Target, a helix-turn-helix domain containing protein from Staphylococcus: MIKNLADFTEEERQKAMERYYILEPYFKKLKSVRGVSESAKVPNRKLYNWISRYKNDGLVGLIDKTRKDRNRIKIEESTIKFVQNEYFSNRGISIASIHRKTKQWCNNNTLSEPSYYQVYNIIK

Starting binder, a nanobody numbered sequentially along its chain: QLQLVESGGGLVQAGGSLRLSCTASGSANAMGWFRQGPGKEREFVAYINVPIGRPYYADSVKGRFTISRDNAKNTLYLQMNSLKSEDTAVYYCAARLDVDSDWDVWGKGTRVTVSS

Predicted starting complex, target first:
């Protein structure tokens, strides 16, 4: 039942870019976390949280995912087509295997990763 | 209570220019412009992070619009050049009070109409 591509609004992407540019002096070793905290007026704890999220997920990790309906992620049409192609091309392939392959493919193409249940719903 | 007052809207021919202003009654972490065209959802246009001074733009306005801020007057500007009919909208000034906040403070808006 999930049809549309997952997307982030331009506003959400720009907020992630803002967080990256706040952190950039730290990544370039020009300022400590404390130095960034003072100049950007962001508490140290938030900066460490952002750094961790960036190391794990890059710019996508800096997107605010806690908003109500505005943060809902839709599945990309190309991702839907990839899932369907794997299912029809590989007789007997498990949904778990398709999900793993789809996550890797999305990561390689800078697309939002679907959940297991989103993959299940595309096939079922 | 932070208040935002927009001005500078009006009627302009396609290809023309217009400058919007937004005067703030106090401090904000970021100030920006959003717009809502006829029959459309409100969309992001541009904003400035105030402590750093770095601007951010929607792809649809890059190269045509310039956002700036006068610290002494506590006034945000949007210089709109090469205007298109698609730029017709009510333009809202908005403010974010700290880095984690939503855009919670809004002006009443100023109408921009771009005619052919």
């Amino acid at each position: 039942m999930i049809k549309n591509l997952a997307d982030f609004t331009e506003e959400e992407r720009q907020k992630a870019m803002e967080r990256y540019y706040i952190l950039e002096p730290y990544f370039k070793k020009l300022k400590s976390v404390r130095g960034v905290s003072e100049s950007a007026k962001v508490p140290n704890r938030k900066l460490y949280n952002w750094i961790s999220r960036y190391k794990n997920d890059g710019l996508v990790g800096l997107i605010d995912k806690t908003r109500k309906d505005r943060n809902r992620i839709k599945i990309e049409e190309s991702t839907i087509k990839f899932v369907q192609n794997e299912y029809f091309s590989n007789r007997g392939i498990s949904i778990a295997s398709i999900h793993r392959k789809t996550k890797q493919w999305c990561n390689n193409n800078t697309l939002s990763e679907p959940s297991y249940y989103q993959v299940y719903n595309i096939i079922k | 209570q932070l208040q935002l007052v927009e001005s500078g809207g009006g009627l302009v021919q396609a290809g023309g220019s217009l400058r919007l202003s937004c005067t703030a009654s106090g401090s904000a972490n970021a100030m920006g412009w959003f717009r809502q065209g006829p029959g459309k959802e409100r969309e992001f246009v541009a904003y400035i992070n105030v402590p750093i001074g770095r601007p951010y733009y929607a792809d649809s306005v890059k190269g045509r619009f310039t956002i700036s801020r006068d610290n002494a007057k506590n006034t945000l500007y949007l210089q709109m050049n090469s205007l298109k009919s698609e730029d017709t909208a009510v333009y809202y000034c908005a403010a974010r009070l700290d880095v984690d906040s939503d855009w919670d403070v809004w002006g009443k808006g100023t109408r921009v109409t771009v005619s052919s």

Every structure and effect described here came from computational prediction of the complex, not from measurement.

## Design 1: Asp100Gln

The Asp100Gln edit to the binder hurt predicted binding. Asp100 had rested against target Lys46 and formed a salt bridge with it, whereas the glutamine could not be placed reliably. A neutral amide cannot complete an ion pair, so the lost charge was a plausible cause. The starting sequence remained the working design.

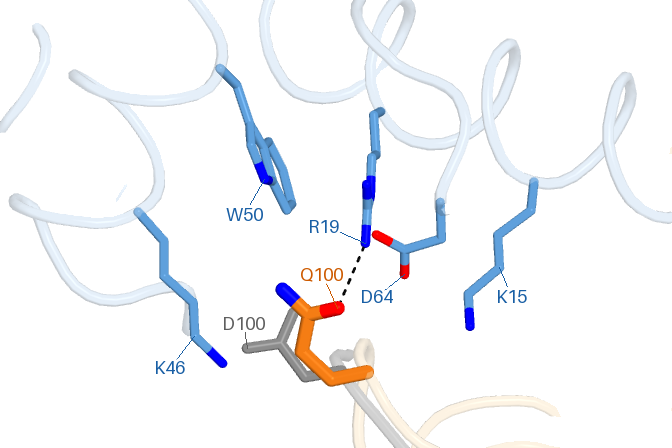
Asp100Gln near target Lys15, Arg19 and Lys46, with the old side chain gray, the new one orange and target residues blue. Dashes in these pictures mark polar contacts in a single prediction; a bond that most other predictions lack is treated as absent in the text.

## Design 2: Val99Ile

For Val99Ile, the model returned essentially unaltered binding. Valine had packed against target Val42 and Trp50. Isoleucine, one carbon larger, kept the Trp50 contact, lost Val42 and made a backbone hydrogen bond to target Lys15. Gain and loss may have cancelled, and the edit was not kept.

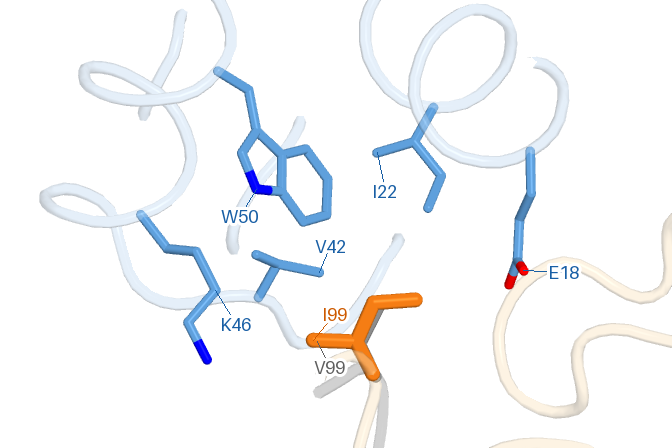
Val99Ile among target Ile22, Val42, Lys46 and Trp50.

## Design 3: Arg54Tyr and Asp100Lys

The variant with Arg54Tyr and Asp100Lys showed reduced predicted binding. Arg54 had lain against target Tyr21 and Asp100 had paired with target Lys46, but both replacements had uncertain positions. Repulsion between the two lysines was a reasonable suspect, although the tyrosine's share was unknown. Both edits were dropped.

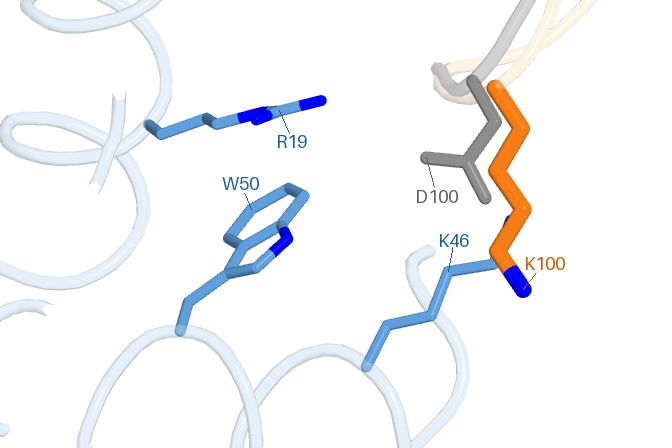
Asp100Lys, laid onto the earlier pose, near target Arg19, Lys46 and Trp50.

## Design 4: Arg54Trp and Val99Thr

According to the model, Arg54Trp with Val99Thr likely diminished binding. The original residues had touched target Tyr21 (from position 54) and Val42 and Trp50 (from position 99). Neither new side chain could be located with confidence, so the contacts offered no explanation. The working design stayed as it was.

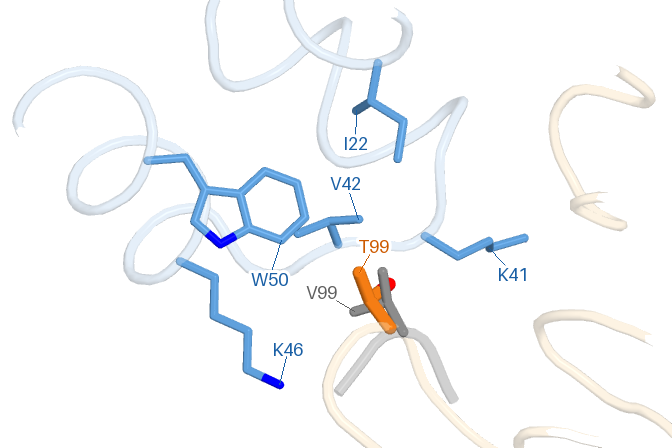
Val99Thr beside target Val42, Lys46 and Trp50.

## Design 5: Asn29Tyr and Arg54Trp

With Asn29Tyr and Arg54Trp, the modelled bond with the target was stronger than in the working design. Asn29 had only grazed target Glu18, while Tyr29 hydrogen-bonded to the backbone of target Ala40 and packed against Lys41. Where Arg54 had met only target Tyr21, Trp54 covered Met17, Glu18 and Tyr21.

Nearby, binder Tyr47 and Tyr57 lost hydrogen bonds to target Gln14, while binder Tyr47 and Tyr56 gained packing against it. The two new aromatic side chains probably buried more surface, though neither could take the credit alone. Both entered the working design.

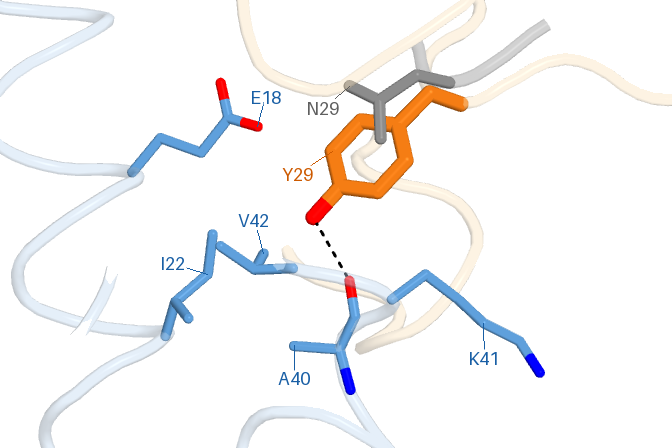
Asn29Tyr near target Glu18, Ala40 and Lys41.

## Design 6: Tyr47Ile

The Tyr47Ile edit helped predicted binding. Isoleucine kept the packing against target Gln14 but gave up tyrosine's hydrogen bond to target Glu18, and binder Phe44 picked up contact with target Glu10. A smaller side chain may have let this face settle more comfortably, and the hydrogen bond may have been expendable because Glu18 had other partners. Ile47 was carried forward.

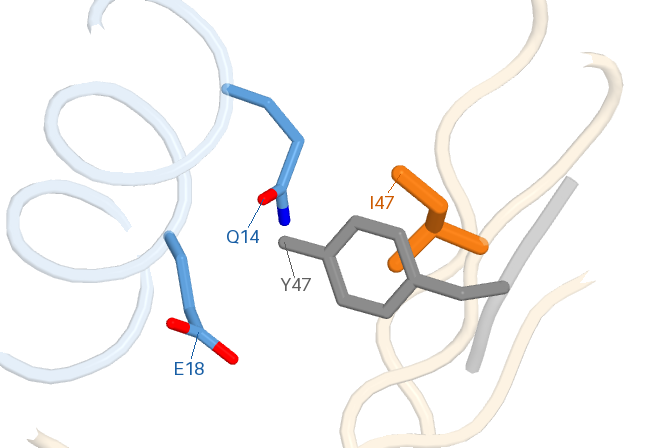
Tyr47Ile beside target Gln14 and Glu18.

## Design 7: Pro55Thr and Val99Thr

The model's output for Pro55Thr with Val99Thr was improved binding. Binder position 55 had no stable target contact before or after. Thr99, similar in shape to valine, still packed against target Val42 and Trp50 but no longer against Lys46.

These contacts did not explain the gain, though replacing proline might have relaxed the backbone next to binder Trp54. Both edits joined the working design. It now held the very pair that had fared worse in design 4, suggesting that an edit's value depended on the surrounding sequence.

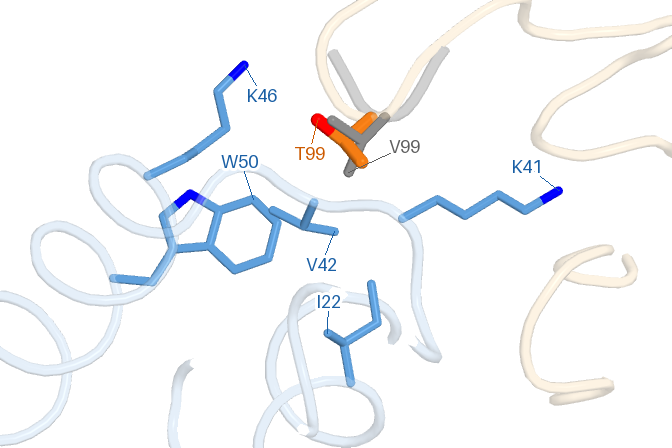
Val99Thr among target Ile22, Val42, Lys46 and Trp50.

## Design 8: Val50Ile and Trp54Arg

The variant carrying Val50Ile and Trp54Arg showed sharply reduced binding in the prediction. Neither residue at binder position 50 engaged the target steadily. Arg54 packed against target Tyr21 and hydrogen-bonded to it, but lacked tryptophan's contacts with target Met17 and Glu18. That pointed toward position 54, although a paired edit could not prove it. Neither edit was kept.

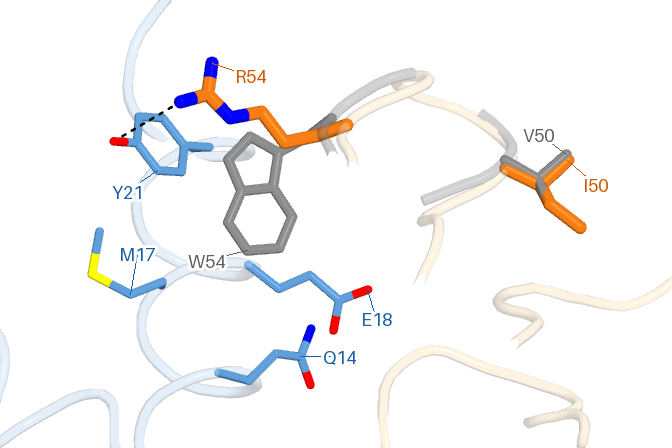
Trp54Arg and Val50Ile, with target Gln14, Met17, Glu18 and Tyr21.

## Design 9: Ser101Gly

By the model's account, Ser101Gly likely had no effect on binding. The hydrogen bond to target Lys15 survived, as one made by the backbone can without a side chain. Binder Asp102 lost its salt bridge to the same lysine at no evident cost. The working design retained serine.

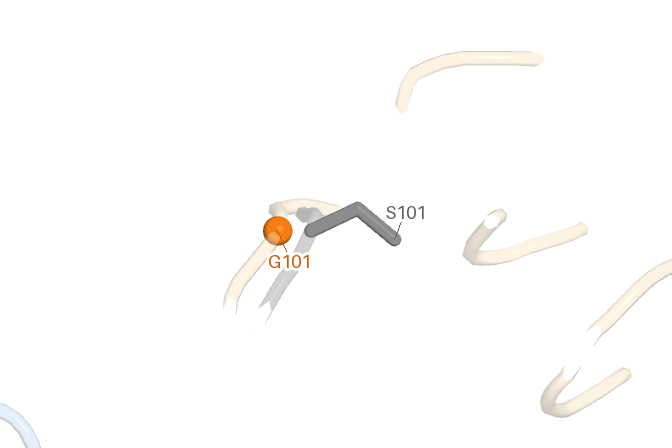
Ser101Gly, with no target residue close enough to be drawn.

## Design 10: Tyr29Ala and Asp100Glu

With Tyr29Ala and Asp100Glu, predicted binding was weaker than in the working design. Alanine lost the hydrogen bond to the backbone of target Ala40. Asp100 had by now been forming salt bridges with both target Arg19 and Lys46. The longer glutamate kept the first, merely packed against Lys46 and added a hydrogen bond to target Trp50. Binder Asp102 also lost its bridge to target Lys15.

Preserving the charge thus did not preserve the pairing, but either edit could have caused the decline. Both were discarded.

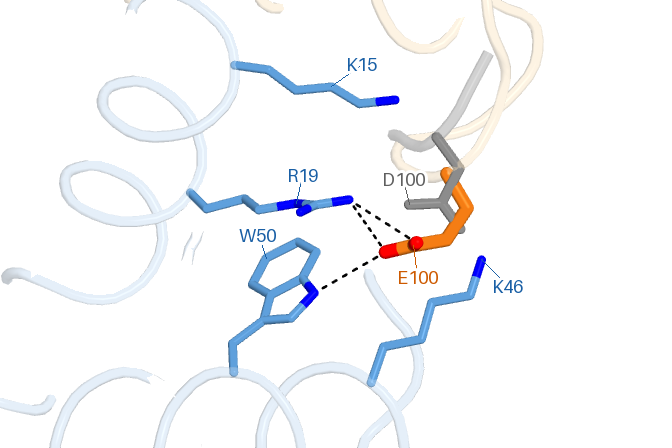
Asp100Glu among target Lys15, Arg19, Lys46 and Trp50.

## Design 11: Val50Ile

The Val50Ile edit alone was neutral for predicted binding and was not adopted. Neither valine nor isoleucine made lasting contact with the target. This strengthened the case that Trp54Arg had caused the loss in design 8.

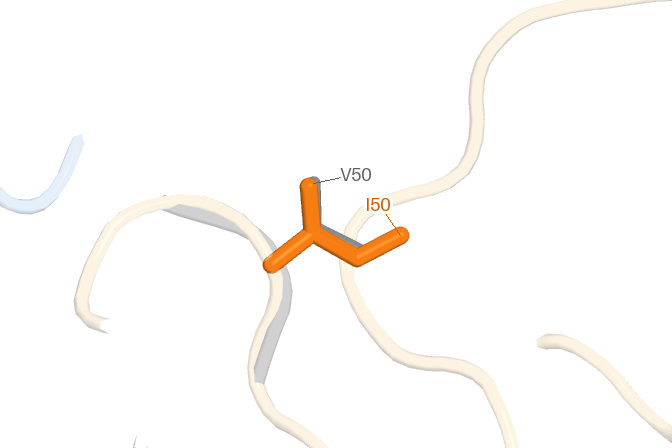
Val50Ile, with the old binder laid onto the new pose and no target residue near enough to draw.

## Design 12: Trp54Asn

For Trp54Asn, the model reported severely impaired binding. Asparagine touched target Tyr21 but not Met17 or Glu18, and binder Asn49 lost its hydrogen bond to that glutamate. Binder Thr99 gained a backbone hydrogen bond to target Arg19, which did not compensate. The small amide was probably unable to cover the stretch of helix that the broad indole ring had spanned. Trp54 stayed.

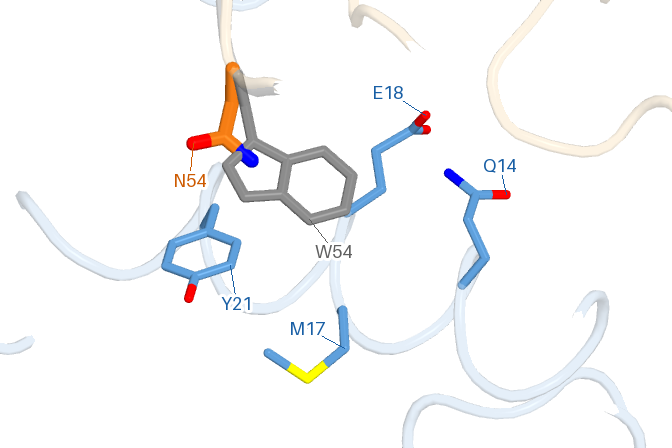
Trp54Asn facing target Gln14, Met17, Glu18 and Tyr21.

## Design 13: Trp54Arg

The Trp54Arg variant showed greatly reduced predicted binding and was set aside. Arginine again traded packing against target Met17 and Glu18 for a hydrogen bond to Tyr21. Binder Tyr56 gained contact with target Glu18 and Tyr21, while binder Ile52 lost contact with target Ile22. This edit alone was enough to account for design 8, and it suggested that a long, flexible side chain could not stand in for a wide, flat one.

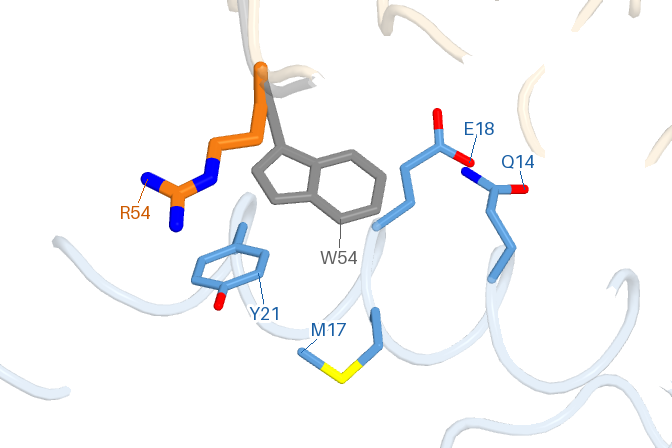
Trp54Arg alongside target Met17, Glu18 and Tyr21.

## Design 14: Ile52Phe and Asp100Gly

The model indicated that Ile52Phe with Asp100Gly likely diminished binding by a wide margin. Ile52 had sat against target Ile22 and Ala40, and Asp100 had bridged target Arg19 and Lys46. Neither replacement had a dependable position. Crowding by the phenyl ring, loss of the charge, or both might have been responsible, and the pair was rejected.

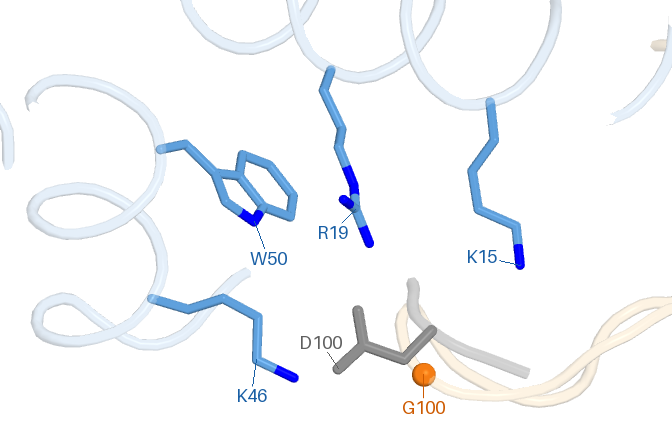
Asp100Gly, laid onto the earlier pose, near target Lys15, Arg19 and Lys46.

## Design 15: Ala30Val and Ile52Arg

With Ala30Val and Ile52Arg, computed binding was far weaker than in the working design. Ala30 had only brushed target Glu18, and the placement of both new residues was uncertain. A charged arginine may have suited target Ile22 and Ala40 less well than the nonpolar isoleucine had, but the valine's effect was not separated out. Neither edit went forward.

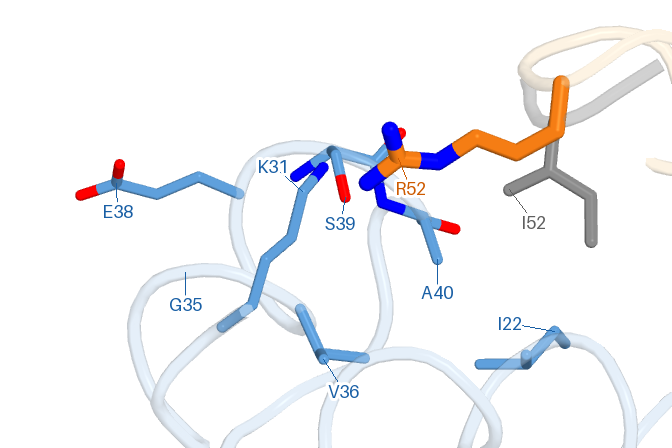
Ile52Arg, laid onto the earlier pose, near target Ile22, Ser39 and Ala40.

## Design 16: Asp100Tyr and Ser101Glu

Together, Asp100Tyr and Ser101Glu hurt predicted binding badly. Tyrosine leaned on target Lys46 but lost both salt bridges and the backbone hydrogen bond to target Lys15. Glu101 kept its own backbone bond to Lys15 and formed no salt bridge. Moving the negative charge one residue along apparently could not replace Asp100, and both edits were dropped.

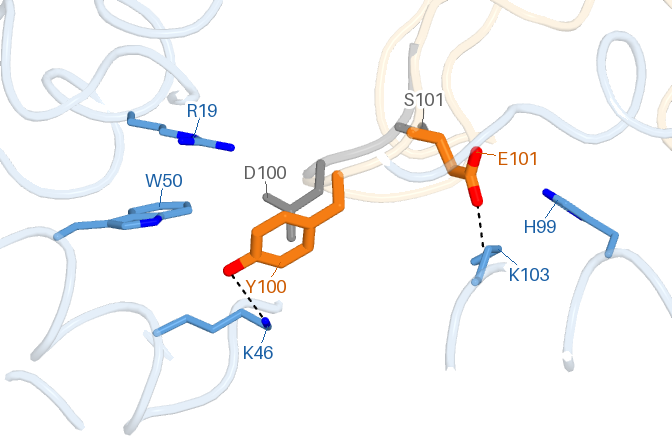
Asp100Tyr and Ser101Glu near target Arg19, Lys46 and Trp50, with the old binder laid onto the new pose.

## Design 17: Trp54Asn and Thr99Ala

The prediction for Trp54Asn with Thr99Ala was heavily impaired binding. Asn54 scarcely reached target Tyr21, whereas Ala99 preserved threonine's contacts with target Val42 and Trp50. Because Trp54Asn alone had already caused a large loss, little could be concluded about alanine. The working design was unchanged.

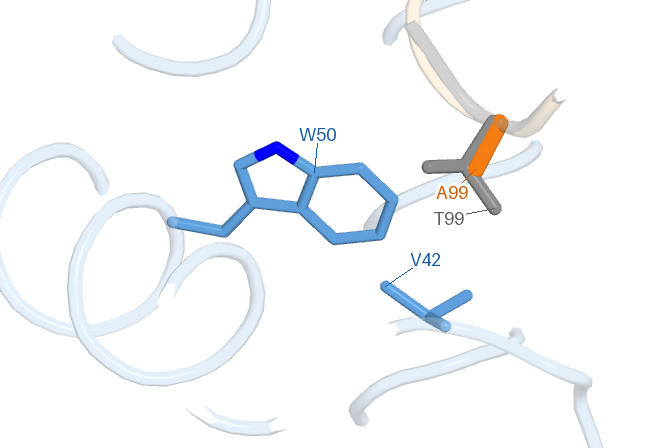
Thr99Ala beside target Val42 and Trp50, with the old binder laid onto the new pose.

## Design 18: Ala28Pro and Trp54Asn

The variant combining Ala28Pro and Trp54Asn showed much reduced binding in the model. Binder position 28 had no consistent target contact as either residue, and Asn54 replaced tryptophan's broad packing with a glancing touch on target Tyr21. Losing the indole was again the likely cause, and neither edit was retained.

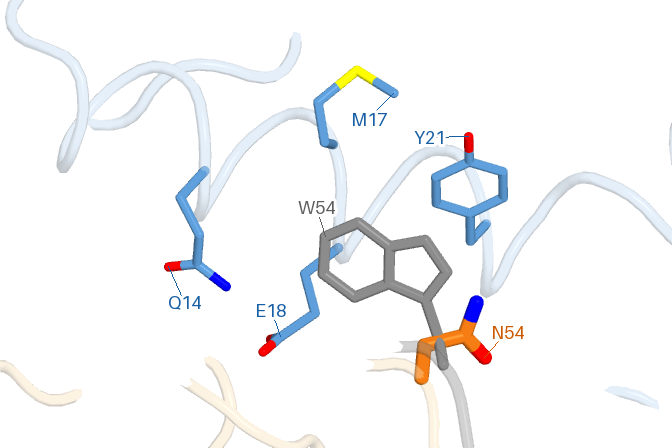
Trp54Asn near target Gln14, Met17, Glu18 and Tyr21.

## What the predictions favored

The best overall was design 7, carrying Asn29Tyr, Tyr47Ile, Arg54Trp, Pro55Thr and Val99Thr. Its predicted binding was far better than that of the starting nanobody, with moderate confidence in the modelled interface.

Final sequence: QLQLVESGGGLVQAGGSLRLSCTASGSAYAMGWFRQGPGKEREFVAIINVPIGWTYYADSVKGRFTISRDNAKNTLYLQMNSLKSEDTAVYYCAARLDTDSDWDVWGKGTRVTVSS

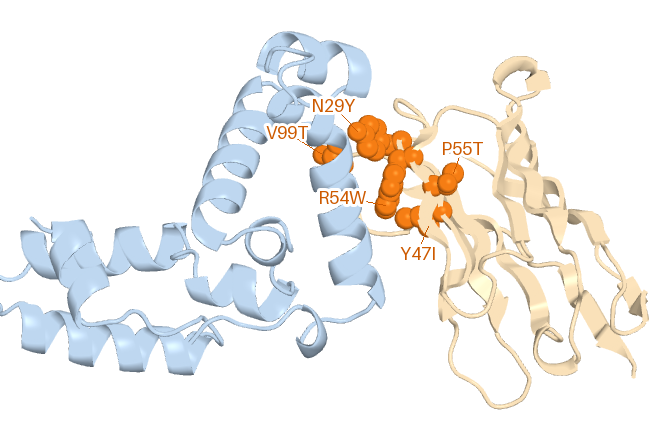
The final complex, with the target pale blue, the binder pale orange and side chains that differ from the start as orange spheres.

The clearest preference was for tryptophan at binder position 54, lying across target Met17, Glu18 and Tyr21. The predictions also favored aspartate at binder position 100, paired with target Arg19 and Lys46 despite the nearby target Asp64. Every design that replaced it fared worse, although only glutamine was tried alone.

Around these anchors, the favored binder placed compact side chains: Ile47 against target Gln14, Ile52 against target Ile22 and Ala40, and Thr99 against target Val42 and Trp50. Binder Tyr29 reached the backbone of target Ala40. Evidence for Tyr29, Ile52, Thr55 and Thr99 came only from paired edits. Binder Asn49 and Arg96 supplied polar partners for target Glu18 but were never varied, while binder positions 50 and 101 tolerated small changes.

The predictions argued against arginine or asparagine at binder position 54, against removing or shifting the negative charge at 100 and, less certainly, against a bulky or charged side chain at 52.